Scientist: How does a nanobody grip a helical surface where leucines and tyrosines lie among charged side chains? It has to bury the greasy groups without stranding the charges. Our target is a bacterial DUF2508 family protein, and both chains are numbered sequentially.

Target: MEELYSIMRDLLEVEYNQESLLRLLRAAEAAYSDEKQEEAKYLANCTKYYLKALQEELQRGINRLDSYIAEEVKKR

Starting nanobody: EVQLVESGGGLVQPGRSLTLSCAASGFTVSRNVMGWYRQAPGKQRELVAAIALQRTAYADSVKGRFTISRDNAKNSIYLQMNSLRPEDTALYYCAAFVLRSLASYWGQGTQVTVSS

Backbone model:
Amino acid sequence: MEELYSIMRDLLEVEYNQESLLRLLRAAEAAYSDEKQEEAKYLANCTKYYLKALQEELQRGINRLDSYIAEEVKKR
Amino acid sequence: EVQLVESGGGLVQPGRSLTLSCAASGFTVSRNVMGWYRQAPGKQRELVAAIALQRTAYADSVKGRFTISRDNAKNSIYLQMNSLRPEDTALYYCAAFVLRSLASYWGQGTQVTVSS
């Protein structure tokens, strides 16, 4: 039961961090609209790196949940 | 309020190692996008390494030789540079994008010179 709560916290943290991704994207769009080409390029790269990091966090949470469910099925 | 202070640059011989440090204040490095960039004379500034959440990324030219790391207790990031080559000679910048304020910050840079 403690492991299930821990998995839920991991998944909720991913959801929370998705708002940060949206903030990055808005900053990149603003720089693009202001014709700040170097800033827009920098922010687009930051957005790319943050998105990749967030995808990995989500996959880890999903893998943990899948393993948890597999173990619970064995106990039944 | 936000500051990034780089240190650790210097003159080193090819094949040697150097560690750069970047101490951050005014925000938390673990919650933001951090990176090292470099600019050689006459060239454009380029990404060297980035760290966000639990993922790192590197330029192809430094993979296997450089390692970015983060120490959350010291609110700092580091760049371990091994097997240095003359083409690594550049001004190295610590950079942050602070998600809460939607602002980017750059340090003043620390010079790394790799020469015989």

Colleague: Every structure and outcome here is a computed prediction, untested by experiment. Each step mutates the best binder so far, the reference, and is judged against it.

Scientist: Is L102I, in the binder's CDR3 loop, expected to keep, gain or lose binding?

Colleague: Likely to lose it. Neither design docks convincingly, so contacts cannot say why.

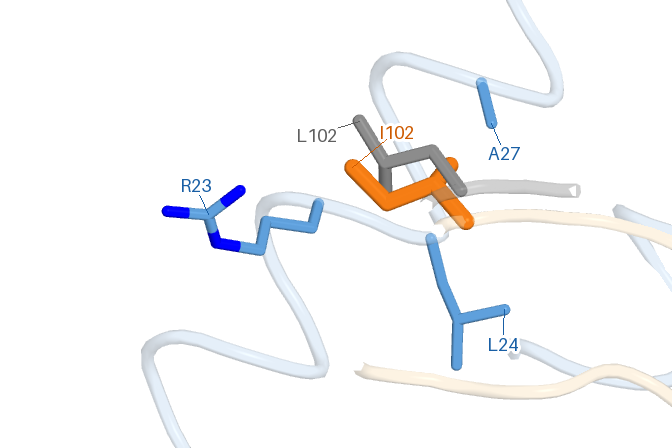
L102I near target R23, L24 and A27, with the old side chain gray, the new one orange and target residues blue. Throughout, dashed lines are the polar contacts of just the one model drawn; the description keeps to bonds found in a majority of the models.

Scientist: What does A57V, in CDR2, do to binding strength?

Colleague: Predicted strength decreases, again with no reliable placement to interpret.

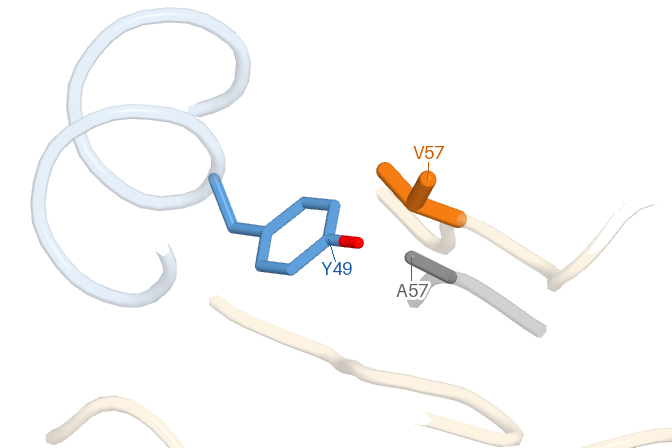
A57V beside target Y49.

Scientist: Is F97W, in CDR3, likely to hurt?

Colleague: Yes, it likely hurts. The binding geometry stays uncertain with this larger ring.

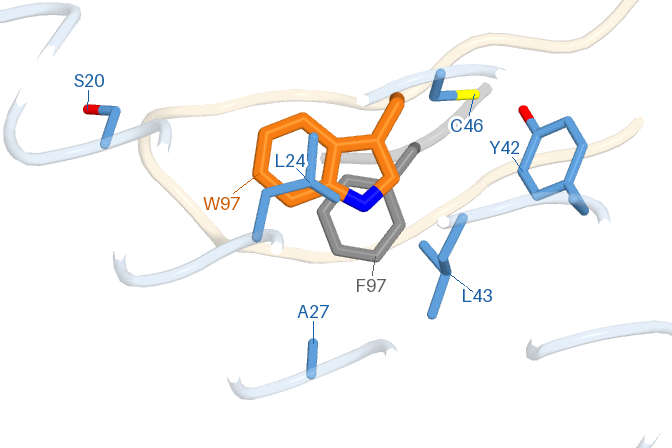
F97W among target L24, Y42, L43 and C46.

Scientist: Should F97M bind worse than the reference?

Colleague: No, it should bind better, and it becomes the reference. A definite pose appears, with M97 against target L24, Y42, L43 and C46. A flexible chain may fit this hydrophobic patch more easily than a rigid ring.

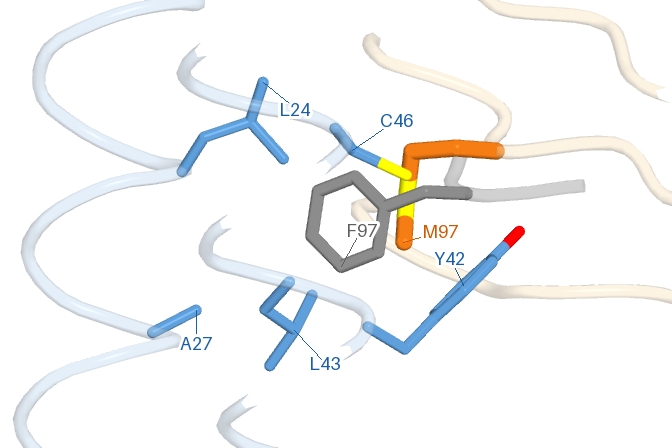
F97M among target L24, Y42, L43 and C46.

Scientist: Binder L102 now rests on target R23 and L24. Would L102Y gain or lose binding?

Colleague: It is likely to lose a great deal. The pose becomes uncertain, perhaps because tyrosine is too bulky here.

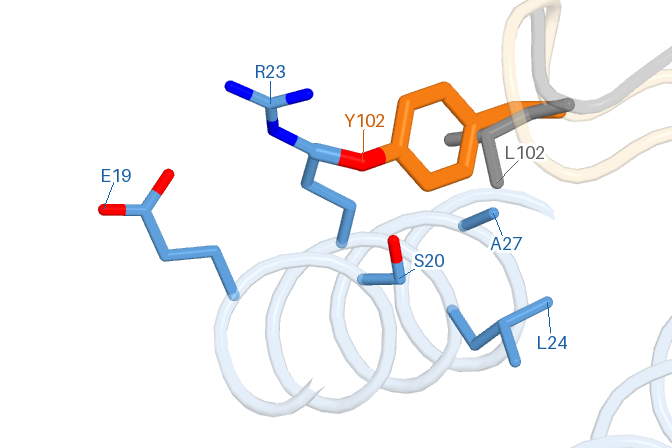
L102Y near target S20, R23 and L24.

Scientist: R100 in CDR3 makes a backbone hydrogen bond to target R23. What is the impact of R100K?

Colleague: Predicted binding is about the same, so R100 stays. Lysine keeps the bond, which plausibly depends little on the side chain.

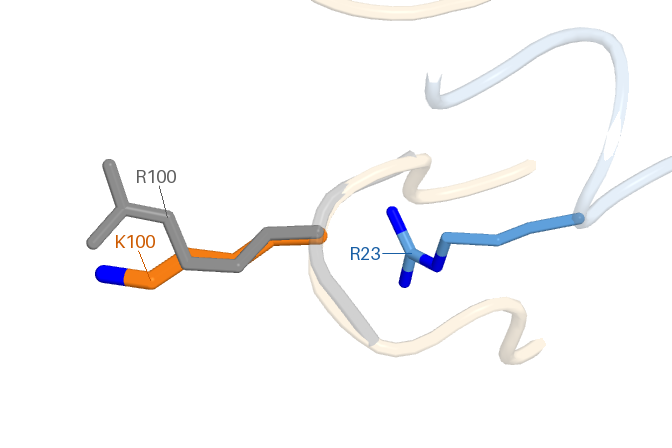
R100K beside target R23.

Scientist: With M97 in place, does L102I hurt, replacing the leucine on target R23 and L24?

Colleague: No, this time it should help, and it is kept. Isoleucine touches the same pair. Its branched shape may pay off only once M97 seats the loop, so a mutation's value can depend on its background.

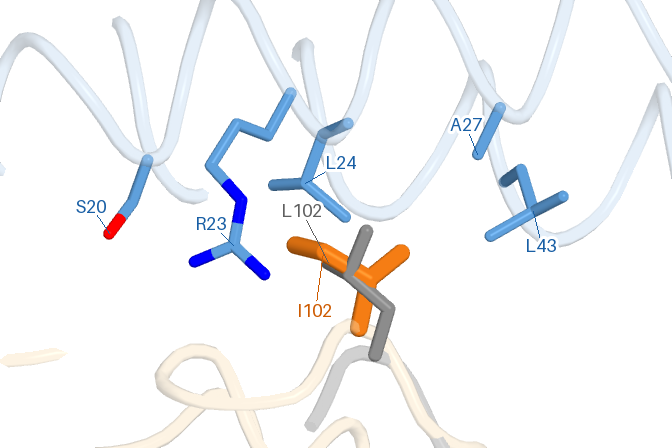
L102I near target R23, L24 and L43.

Scientist: R55 in CDR2 touches target K52 and A53 and forms a salt bridge with E56, while binder M97 sits in its hydrophobic patch. Should R55L/M97L bind worse?

Colleague: Yes, it is predicted to be far worse. The binder adopts another pose, with L55 on target N17 and Y50, and L97 on target E39, Y42 and L43. Neither mutation can be blamed alone.

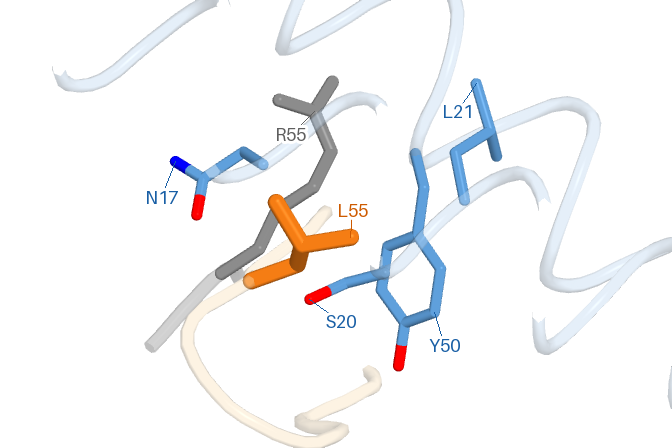
R55L near target N17 and Y50, with the old binder laid onto the new pose.

Scientist: That arginine also puts its positive charge near target K52. Would R55S keep, gain or lose binding?

Colleague: Likely gain, and it carries forward. Serine touches target A53 and hydrogen-bonds to E56, while binder T56 gains a backbone hydrogen bond to target K52. That bond and the relief of repulsion may outweigh the lost salt bridge.

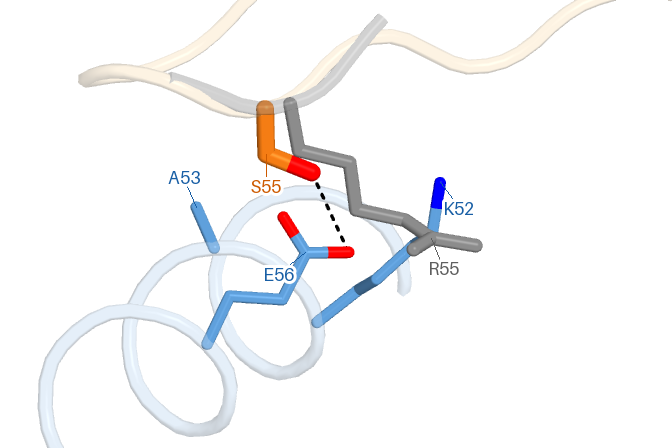
R55S beside target K52, A53 and E56.

Scientist: A52 in CDR2 only grazes target Y49, Y50 and A53. How does A52P affect binding?

Colleague: Modelled strength drops sharply. Proline packs against all three, but binder Q54 loses its hydrogen bond to target E57 and its contact with R60, and binder T56 loses its backbone bond. The constrained proline probably distorts the loop.

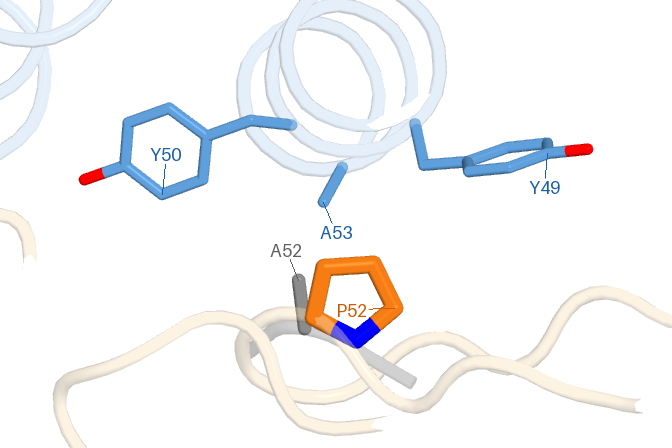
A52P beside target Y49, Y50 and A53.

Scientist: Binder M97 contacts target L24, Y42, L43 and C46. Is M97Y likely to hurt?

Colleague: Yes, it likely hurts badly. Tyrosine touches target L24 and L43 and makes a backbone hydrogen bond to Y42, but leaves C46. Binder L99 and R100 lose their backbone bonds to target R23, and binder I102 leaves target L24, suggesting that the ring displaces CDR3.

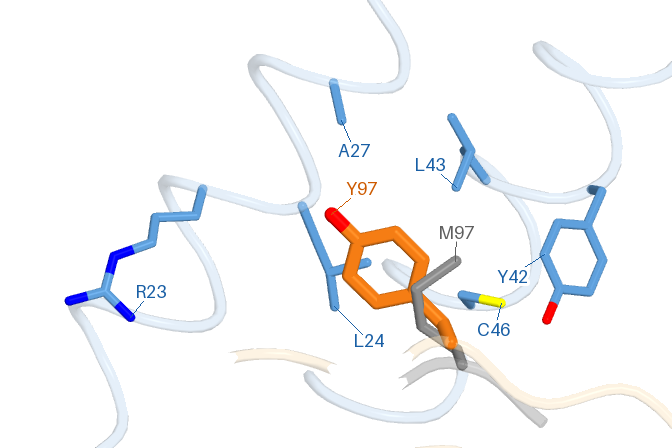
M97Y among target R23, L24, Y42, L43 and C46.

Scientist: L99 in CDR3 lies against target S20, L24 and Y50, with a backbone bond to R23. Should L99Y bind worse than the reference?

Colleague: Yes, it should bind far worse. No dependable pose remains, possibly because the ring overfills the space.

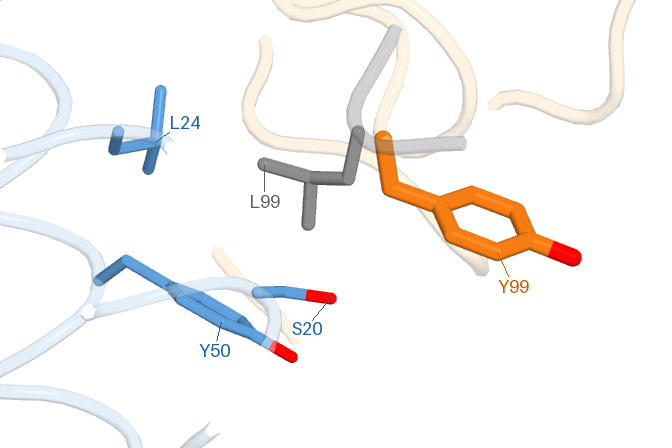
L99Y laid onto the earlier pose, near target S20, L24 and Y50.

Scientist: Q54 in CDR2 hydrogen-bonds to target E57 and leans on R60. What is expected of Q54V?

Colleague: A large loss of binding is likely, and the binder can no longer be placed reliably. Valine's short, nonpolar side chain cannot supply that bond, which may be why.

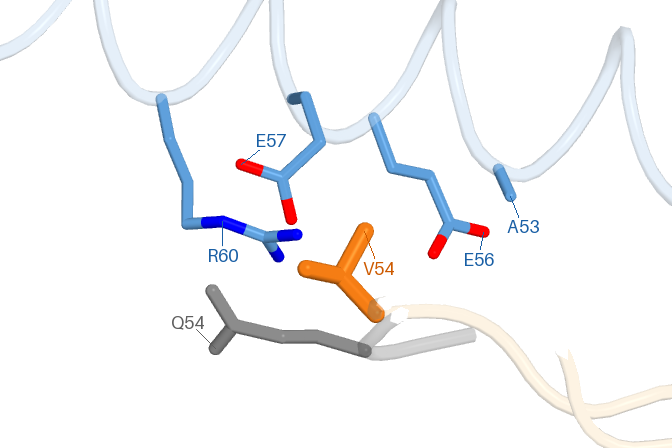
Q54V laid onto the earlier pose, near target E57 and R60.

Scientist: M97F/R100K changes the methionine in the hydrophobic patch and the arginine bonded to target R23. What is the impact?

Colleague: Computed binding strength falls steeply. F97 touches target L24, A27 and L43, with a backbone bond to Y42, while K100 only brushes target R23. Binder L99 loses its backbone bond, and I102 leaves target L24. Since R100K alone is neutral in an earlier step, the ring is the likelier cause.

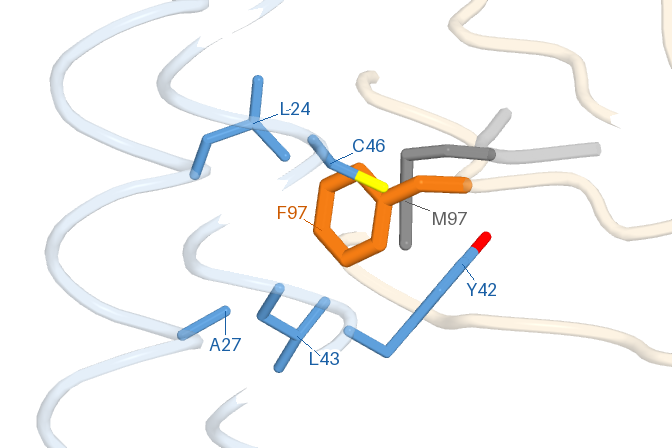
M97F among target L24, A27, Y42 and L43.

Scientist: Binder S55 meets target A53 and E56, and binder L99 meets target S20, R23, L24 and Y50. Would S55R/L99M hurt?

Colleague: Yes, it likely would. R55 regains its salt bridge but again crowds target K52 with like charge, and binder T56 loses its bond. M99 keeps the packing without the backbone bond. Undoing R55S probably contributes, while methionine's share is unresolved.

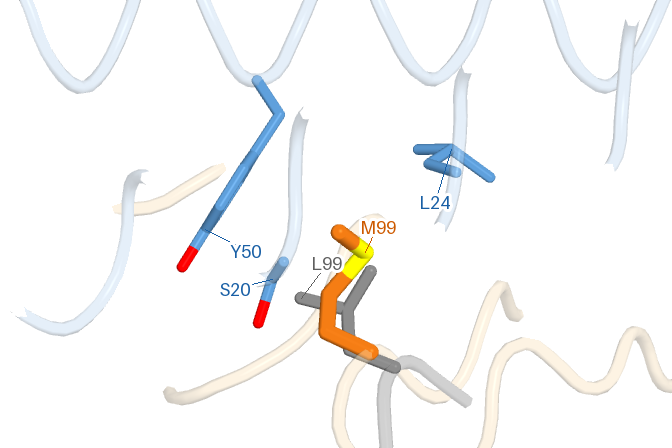
L99M near target S20, L24 and Y50.

Scientist: V33 in CDR1 touches target Y50, and binder A57 touches target Y49. Should V33I/A57V bind worse?

Colleague: No, it should bind better, and both are kept. Each retains its contact, while I33 adds target C46 and V57 adds target K52. Slightly larger hydrophobic groups may fill gaps, but the credit cannot be divided, and A57V alone fares worse on the starting binder.

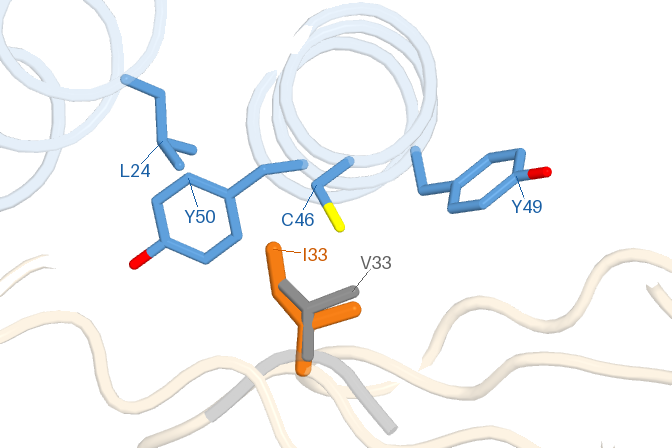
V33I near target C46, Y49 and Y50.

Scientist: Which design is best overall?

Colleague: The one carrying V33I/R55S/A57V/F97M/L102I. It has a confidently modelled interface and is predicted to bind far better than the start.

Final nanobody: EVQLVESGGGLVQPGRSLTLSCAASGFTVSRNIMGWYRQAPGKQRELVAAIALQSTVYADSVKGRFTISRDNAKNSIYLQMNSLRPEDTALYYCAAMVLRSIASYWGQGTQVTVSS

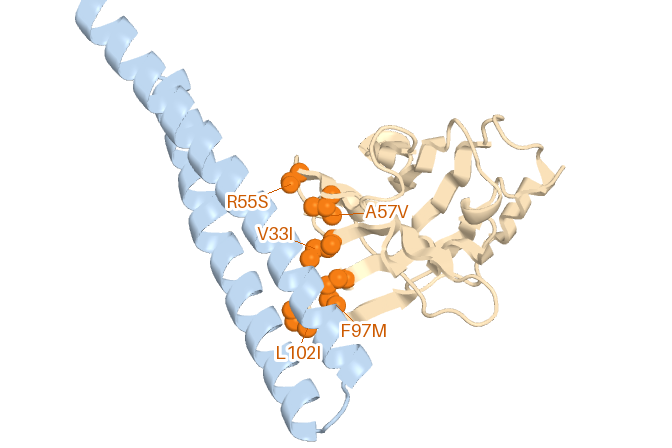
The final complex, with the target pale blue, the binder pale orange and side chains that differ from the start as orange spheres.

Scientist: What does this target want from a binder?

Colleague: The predictions favor nonaromatic hydrophobic side chains in CDR3: flexible M97 against target L24, Y42, L43 and C46, with L99 and I102 closing around target L24. Binder I33 and V57, favored as a pair, cover target Y50 and Y49, while framework Y37 and W106 meet target Y42.

At the charged end of the site, they favor neutral hydrogen-bonding groups: binder Q54 for target E57, and a small S55 for target K52 and E56. Binder position 100 bonds through the backbone and accepts arginine or lysine.

They argue against aromatic rings at binder positions 97, 99 and 102, proline at 52, valine at 54, and arginine at 55. In these models, a new local contact is a poor trade when it costs the neighboring residues their hydrogen bonds.